Biochemist: The target is a DUF4252 domain-containing protein from Flavobacteriaceae.

Target sequence: MKYLFTIILLGISTISFSQLNWTYEKVQKKYGIENITQNKAEEKLFQVKALNETESIKFTYNLENIVDIIEIESSKPISNDRFHKLARELNPKFKLTSTAEAKTSNFYYDSKNQLLNVKVYKTIKKSELHKIFFIADPGVIAALIPDIANWK

Starting minibinder: MSEKEKELIEFLEKLMKRYPSIFKSLFDEESFEEFIEKNLKYYKLDSDEVVKKLMKIFREIFYKK

Computed backbone of the complex, before any changes:
């Protein structure tokens, strides 16, 4: 743990910013998710809200009660226009900057804000976007993209 | 098994348990094995034992029960 943890800190600490401006209170104010509690006194605090008949949003909190992962899931394909609207509502300065690809997903890393966006498609044809992640947890980012320091 | 190998296993197991939706959404067995191999290469490790242990953990978390 110590050696691997040190490597992660060195790769991240040179660009260490508070990656989340989204406190529990900000989420409540913006989305009206008052009194939706799942294990709030426990270690796995998250909140889920339906955005409409097909889309839901889930906020996961770190140990400091700051949002570290946002997951949007849809039963119908998310259009490109809808994706950009959602992304800009969550991050007004959202840009697709660095990219990588996996079998059914595309990764976009914003090194300035240390945010990883992941588009998850239903199939390898990448025609039906059904899930989106916005990831600010540095451990998850480092695990998913071990060579992240080499990204532009 | 080396200390670096133990640390990698513990790190990935902890993340899979804490953020299961991410790992479930991004990986099947084939792509998770490729993902482990990428992590091993980055950390300059070459260990069939680490791959086997992490694949077992992945299956237990996401495919068994």
């Amino acid at each position: 743990m110590k050696y691997l943890f040190t490597i992660i800190l060195l790769g991240i600490s040179t660009i260490s910013f508070s990656q989340l401006n989204w406190t529990y209170e900000k989420v409540q104010k913006k989305y009206g998710i008052e009194n939706i509690t799942q294990n709030k006194a426990e270690e796995k605090l998250f909140q889920v809200k339906a955005l409409n008949e097909t889309e839901s949003i889930k906020f996961t909190y770190n140990l400091e009660n700051i949002v570290d992962i946002i997951e949007i899931e849809s039963s119908k394909p998310i259009s490109n226009d809808r994706f950009h609207k959602l992304a800009r509502e969550l991050n007004p300065k959202f840009k697709l900057t660095s990219t990588a690809e996996a079998k059914t997903s595309n990764f976009y890393y914003d090194s300035k804000n240390q945010l990883l966006n992941v588009k998850v498609y239903k199939t390898i044809k990448k025609s039906e976007l059904h899930k989106i992640f916005f990831i600010a947890d540095p451990g998850v980012i480092a695990a998913l993209i071990p060579d992240i320091a080499n990204w532009k | 098994m080396s200390e670096k190998e133990k640390e990698l296993i513990e790190f990935l197991e902890k993340l899979m348990k804490r953020y299961p939706s991410i790992f479930k959404s991004l990986f099947d067995e084939e792509s998770f094995e490729e993902f482990i191999e990428k992590n091993l290469k980055y950390y300059k490790l070459d260990s069939d034992e680490v791959v086997k242990k992490l694949m077992k953990i992945f299956r237990e978390i996401f495919y068994k029960k």

Structural biologist: All structures and outcomes here are computed, with no experiment behind them.

Biochemist: Evaluate the binder swaps Leu8Thr, Leu26Phe and Glu30Phe: better, worse or equivalent? Leu8 grazes target Leu4, Leu26 packs against target Phe107 and Leu144, and Glu30 pairs with target Lys103.

Structural biologist: Far worse, by prediction, so the start remains our reference. No reliable pose emerges, leaving the cause unclear.

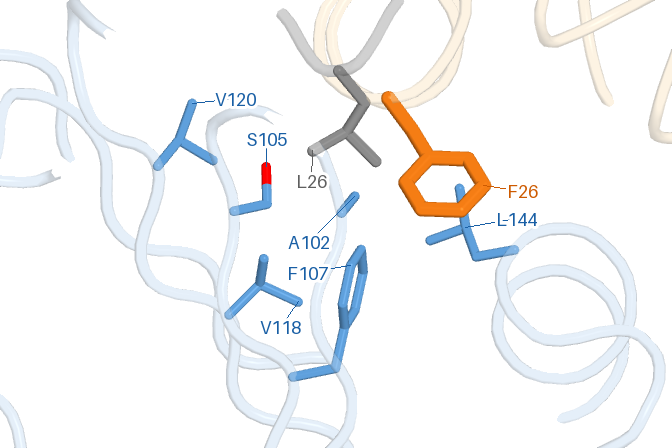
Leu26Phe near target Phe107 and Leu144, with the old side chain gray, the new orange and target residues blue. In every panel, a dashed line is a polar contact in that particular model; only those that persist from model to model count as bonds in the text.

Biochemist: Does binding drop with Glu7Leu, Arg18Trp and Asn39Leu? Glu7 and Arg18 only brush the target; Asn39 hydrogen-bonds to its Ala143 backbone and touches Pro146.

Structural biologist: No, predicted binding stays level, and the reference stands. Trp18 meets target Glu42 and Lys44, perhaps offsetting the hydrogen bond Leu39 cannot make.

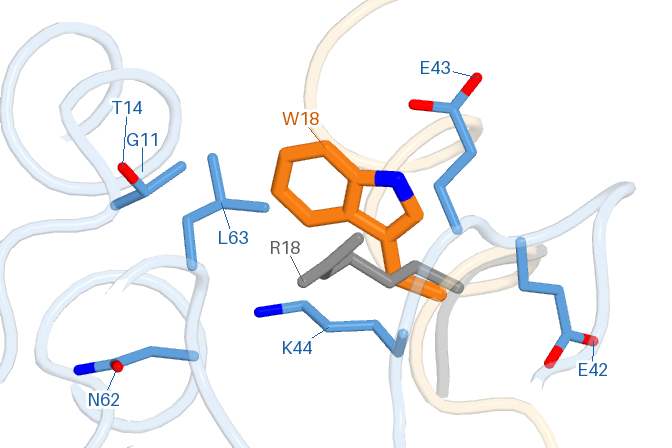
Arg18Trp near target Glu42 and Lys44.

Biochemist: Is a candidate with Leu8Met and Tyr19Leu worth ordering? Loop residue Tyr19 hydrogen-bonds to target Asp68 and Asp137 and packs against Thr60, Ile69 and Val140.

Structural biologist: No, expected binding drops. Met8 makes no lasting contact, and Leu19 keeps only Ile69 and Val140. An entirely nonpolar side chain probably suits those aspartates poorly.

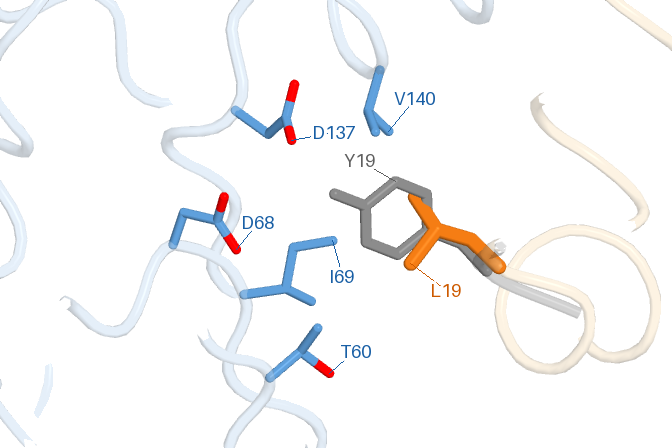
Tyr19Leu near target Asp68, Ile69 and Asp137.

Biochemist: Would Glu7Ser and Leu15Ala help or hurt? Glu7 is peripheral; Leu15, in the first helix, rests on target Gly139 and Val140.

Structural biologist: Neither, in the model, so we keep the reference. Ala15 only skims target Ala143, but binder Phe11 and Leu12 gain contacts on that helix, possibly compensating.

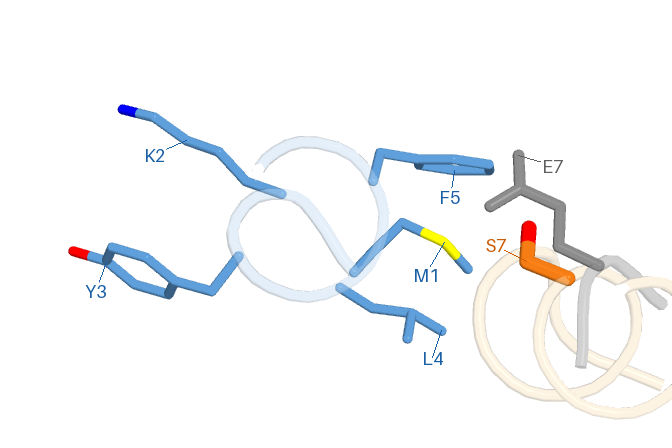
Glu7Ser near target Lys2 and Leu4.

Biochemist: How do Glu7Leu, Ser25Ile and Phe35Trp rate? Ser25 hydrogen-bonds to target Lys131 and touches Phe133; Phe35 covers target Ala143 and Leu144.

Structural biologist: Far worse computationally, with no trustworthy pose. Glu7Leu was tolerated earlier, so I suspect the lost hydroxyl at 25 or the bulk at 35.

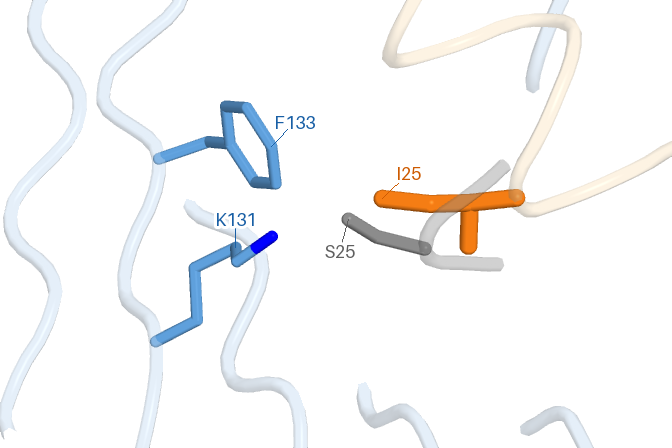
Ser25Ile near target Lys131 and Phe133.

Biochemist: Does binding fall with Phe11Val, Lys17His and Tyr19Arg? Phe11 lies on target Gly139 and Ala143, Lys17 grazes target Lys44, and Tyr19 bonds to both aspartates.

Structural biologist: Yes, it is predicted to fall. The pose shifts, and Val11 leaves that target helix. Arg19 forms salt bridges with target Glu42, Asp68 and Asp137, but nearby Lys44 may repel it.

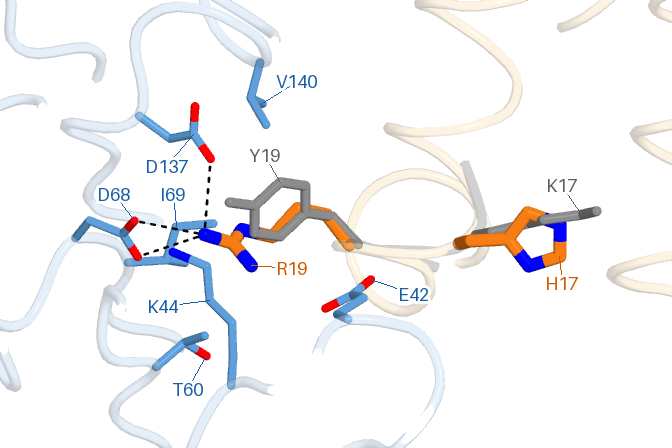
Tyr19Arg and Lys17His near target Lys44, Asp68 and Asp137.

Biochemist: Should I order Phe11Trp, Lys17Arg and Tyr19His, replacing those same residues?

Structural biologist: Yes, predicted binding improves, making this the reference. Trp11 covers target Ala142 and Ala143, Arg17 has no stable contact, and His19 retains target Ile69 and Val140. A broad ring may suit the small alanines, though no swap is isolated.

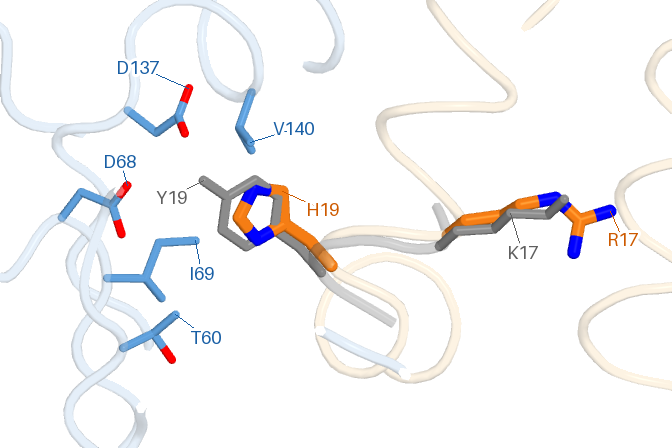
Tyr19His and Lys17Arg near target Ile69 and Val140.

Biochemist: Do Trp11Phe, Ser31Thr and Lys65Gln help or hurt? Only Trp11 has steady contacts, on those alanines.

Structural biologist: They hurt, the model says. Phe11 loses target Ala142 while reaching Leu9 and Gly139, and Thr31 touches target Lys103. The contacts offer no clear explanation.

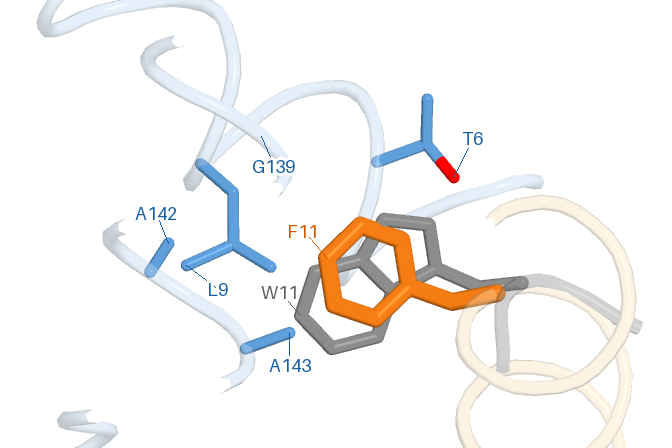
Trp11Phe near target Gly139, Ala142 and Ala143.

Biochemist: Evaluate Ser21Leu, Leu26Phe and Phe35Ile. Ser21, in the second helix, hydrogen-bonds to target Glu71; Leu26 and Phe35 share target Leu144.

Structural biologist: A worse predicted binder. Phe26 reaches further, to target Val118, Val120 and Phe133, but Leu21 loses the hydrogen bond and Ile35 hardly makes contact. Those losses may outweigh the gain.

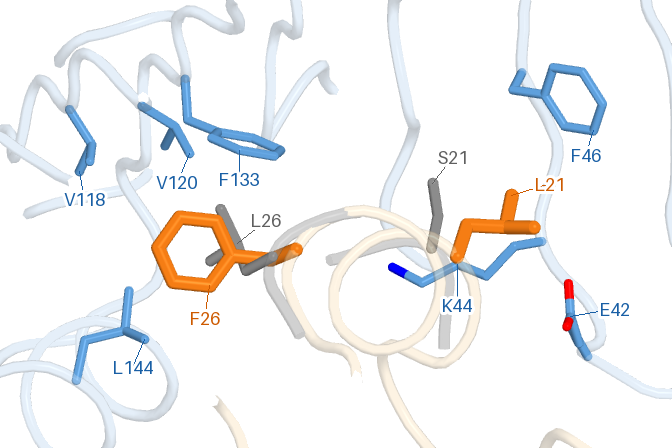
Leu26Phe and Ser21Leu near target Val118, Val120 and Phe133, with the old binder overlaid on the new pose.

Biochemist: Does binding decline with Ser21Ala, Leu26Lys and Phe35Tyr, at those same sites?

Structural biologist: Yes, sharply in the prediction, and the pose moves. Lys26 and Tyr35 hydrogen-bond to the target backbone, but Ala21 cannot bond to Glu71. Placing a charge against target Phe107 is probably costly too.

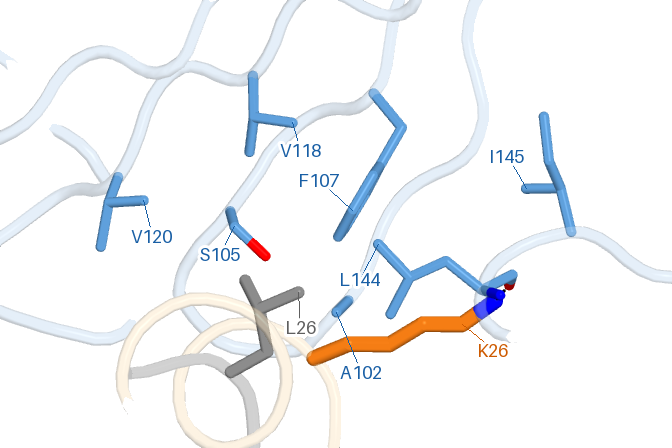
Leu26Lys near target Phe107 and Leu144.

Biochemist: Would you order Arg18Lys with Phe35Tyr? Arg18 grazes target Glu42; Phe35 sits on target Ala143 and Leu144.

Structural biologist: No, modelled binding is weaker. Lys18 only brushes target Asp137. Tyr35 gives up Leu144 and bonds to the Ala143 backbone, while binder Asn39 loses that bond, suggesting competition for one partner.

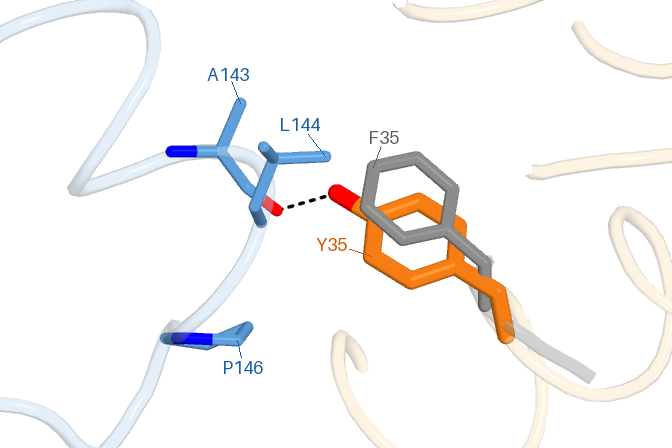
Phe35Tyr near target Ala143 and Leu144.

Biochemist: Would Trp11Phe, Ile22Val and Ile36Val help or hurt? Trp11 covers the alanines, Ile22 contacts target Ile69, Phe133 and Ile135, and Ile36 has no steady partner.

Structural biologist: Neither, by prediction; the reference holds. Val22 loses only Ile135, apparently affordably. Phe11 returns to Gly139 and Ala143, so tryptophan seems not to be essential.

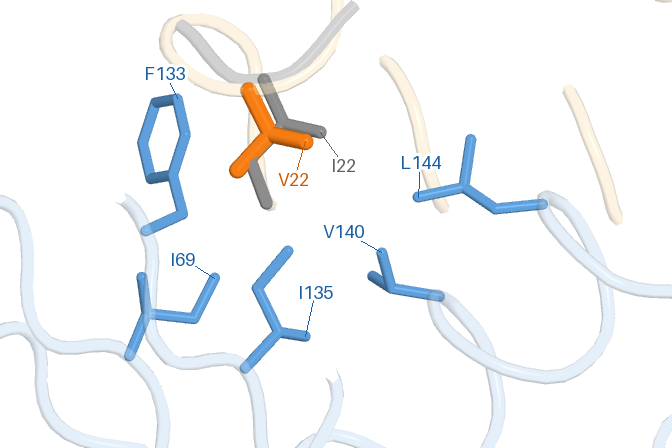
Ile22Val near target Ile69, Phe133 and Ile135.

Biochemist: How do Glu7Trp, Lys14Arg and Ser25Thr compare? Only Ser25 engages the target, at Lys131 and Phe133.

Structural biologist: A better predicted binder, and our new reference. Thr25 keeps the hydrogen bond and adds packing on target Val120 and Lys131. Its extra methyl is a plausible contributor, since Trp7 and Arg14 make no lasting contacts.

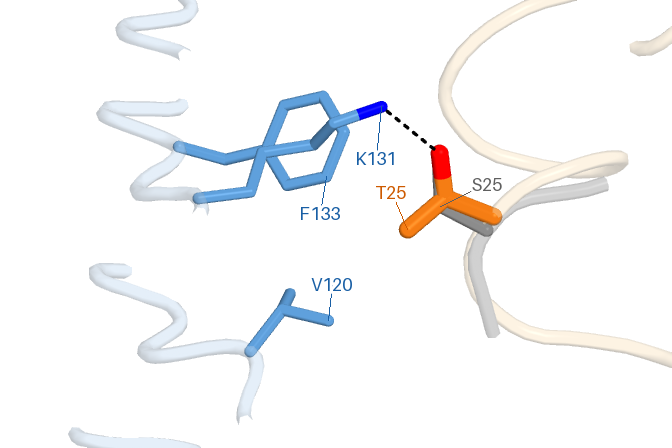
Ser25Thr near target Val120, Lys131 and Phe133.

Biochemist: Does binding go down with Arg18Glu and Phe35Leu? Arg18 now bonds to the target's Tyr61 backbone; Phe35 still covers Ala143 and Leu144.

Structural biologist: No, predicted binding rises, and this becomes the reference. Glu18 packs against target Lys44 with a backbone-to-backbone hydrogen bond, while Leu35 keeps Leu144. Binder Arg17, His19 and Pro20 also engage that target loop, which may favor the reversed charge.

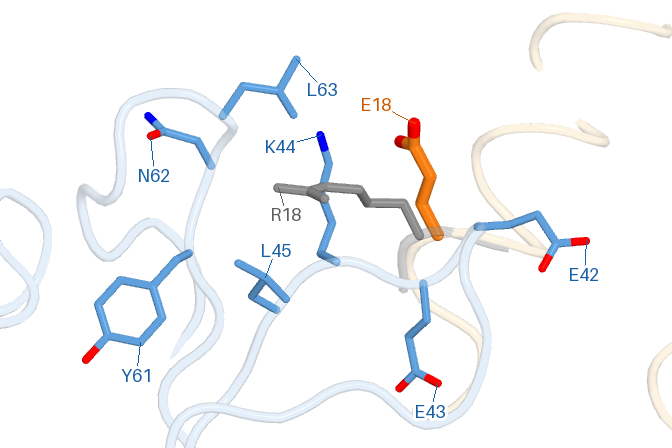
Arg18Glu near target Lys44 and Tyr61.

Biochemist: Are Glu18Tyr, His19Tyr and Leu26Ile worth ordering? Glu18 holds target Lys44, His19 touches Lys44, Ile69 and Val140, and Leu26 contacts Phe107, Phe133 and Leu144.

Structural biologist: No, expected binding falls. Tyr19 regains both aspartate bonds, but the grip on the Lys44 loop loosens and Ile26 trades Leu144 for Val118. Either could be responsible.

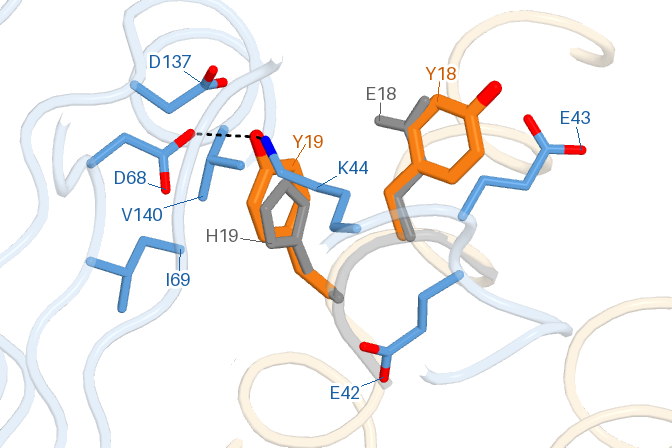
His19Tyr and Glu18Tyr near target Lys44, Asp68 and Asp137.

Biochemist: Do Trp11Phe, Leu15Val and Ser21Ala help or hurt? Trp11 covers the alanines, Leu15 touches target Gly139, and Ser21 bonds to target Glu71.

Structural biologist: The prediction says hurt. Phe11 and Val15 still pack against the target helix, so the likelier causes are the lost Glu71 bond and Glu18's lost bond to Lys44.

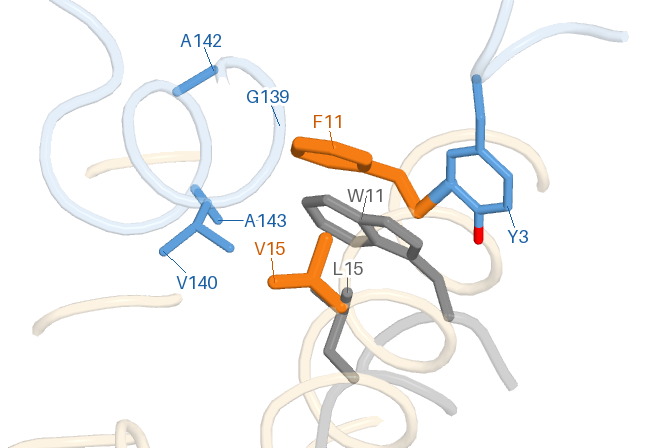
Trp11Phe and Leu15Val near target Gly139, Val140 and Ala143.

Biochemist: Evaluate Arg17Ser, Glu30Gln and Tyr42Val. The old residues meet target Glu42, Lys103, and Pro146 with Asp147, respectively.

Structural biologist: Worse, as modelled. Ser17 hardly reaches its partner, neutral Gln30 loses the salt bridge, and Val42 keeps only Pro146. Several small losses probably accumulate.

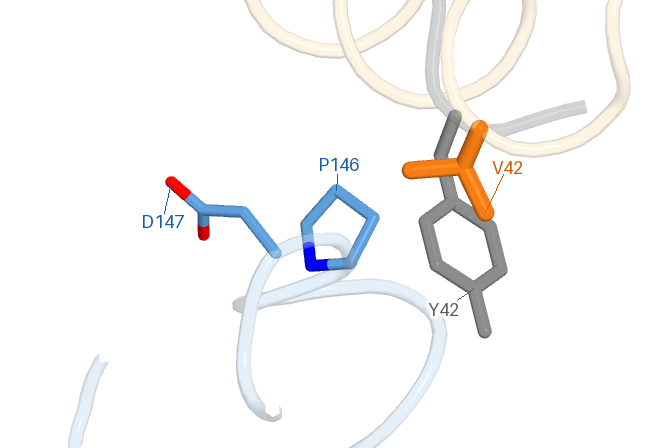
Tyr42Val near target Pro146 and Asp147.

Biochemist: Does binding weaken with Arg17Gly, Ser21Asn and Leu26Asn? Arg17 touches target Glu42, Ser21 bonds to Glu71, and Leu26 occupies the hydrophobic patch around Phe107.

Structural biologist: Yes, greatly, by prediction. Asn21 keeps its bond, but Asn26 trades target Phe133 and Leu144 for a bond to Ser105. Polarity probably suits this patch badly, and glycine may destabilize the first helix.

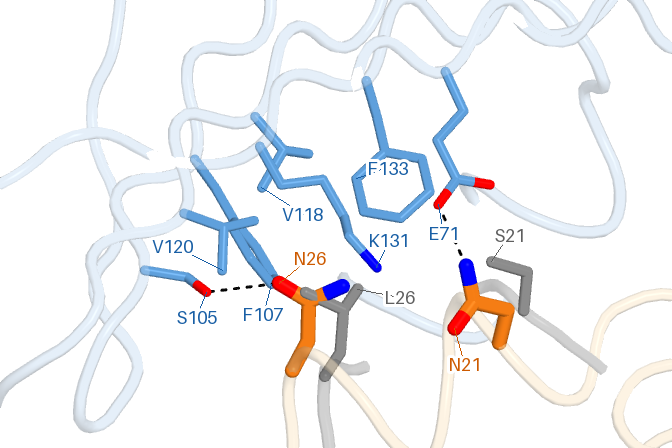
Leu26Asn and Ser21Asn near target Glu71, Ser105 and Phe107.

Biochemist: Should I order Leu15Phe with Ser21Val? Leu15 rests on target Gly139, and Ser21 bonds to target Glu71.

Structural biologist: No, predicted binding drops steeply. Phe15 adds target Val140 and Ala143, but Val21 cannot bond to Glu71, and Glu18 releases Lys44. Extra packing apparently cannot replace these polar contacts.

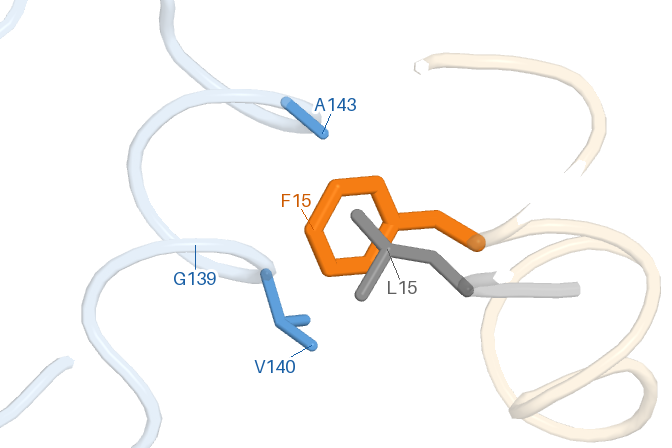
Leu15Phe near target Gly139, Val140 and Ala143.

Biochemist: Which design is best overall?

Structural biologist: The reference carrying Glu7Trp, Phe11Trp, Lys14Arg, Lys17Arg, Arg18Glu, Tyr19His, Ser25Thr and Phe35Leu, predicted to bind far better than the start.

Final sequence: MSEKEKWLIEWLERLMREHPSIFKTLFDEESFEELIEKNLKYYKLDSDEVVKKLMKIFREIFYKK

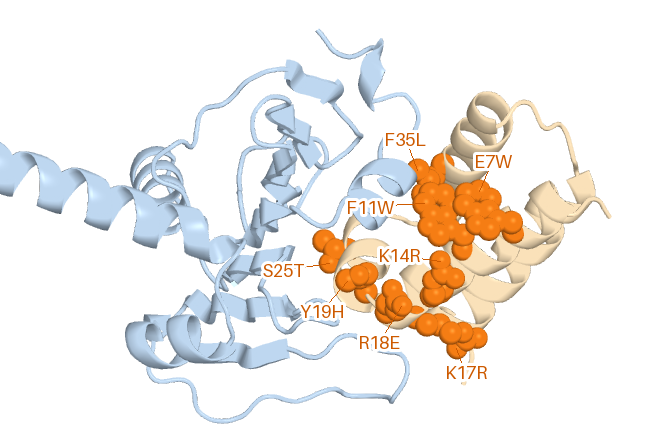
The final complex, with the target pale blue, the binder pale orange and changed side chains as orange spheres.

Biochemist: What does this target want from a binder?

Structural biologist: The predictions favor a hydrophobic center: binder Ile22 or valine against target Ile69 and Phe133, Leu26 against Phe107, Phe133 and Leu144, and Leu35 against Leu144. Aromatic rings suit position 11, over target Ala143, and position 42, over Pro146.

Around that, they favor small hydroxyl side chains, Ser21 for target Glu71 and Thr25 for Lys131, plus Glu30 for Lys103. Arg17, Glu18 and His19 line the target's Glu42 to Lys44 loop.

They disfavor nonpolar residues at 21, polar or charged ones at 26, and tyrosine or tryptophan at 35. Since swaps always come in groups, each preference remains an inference.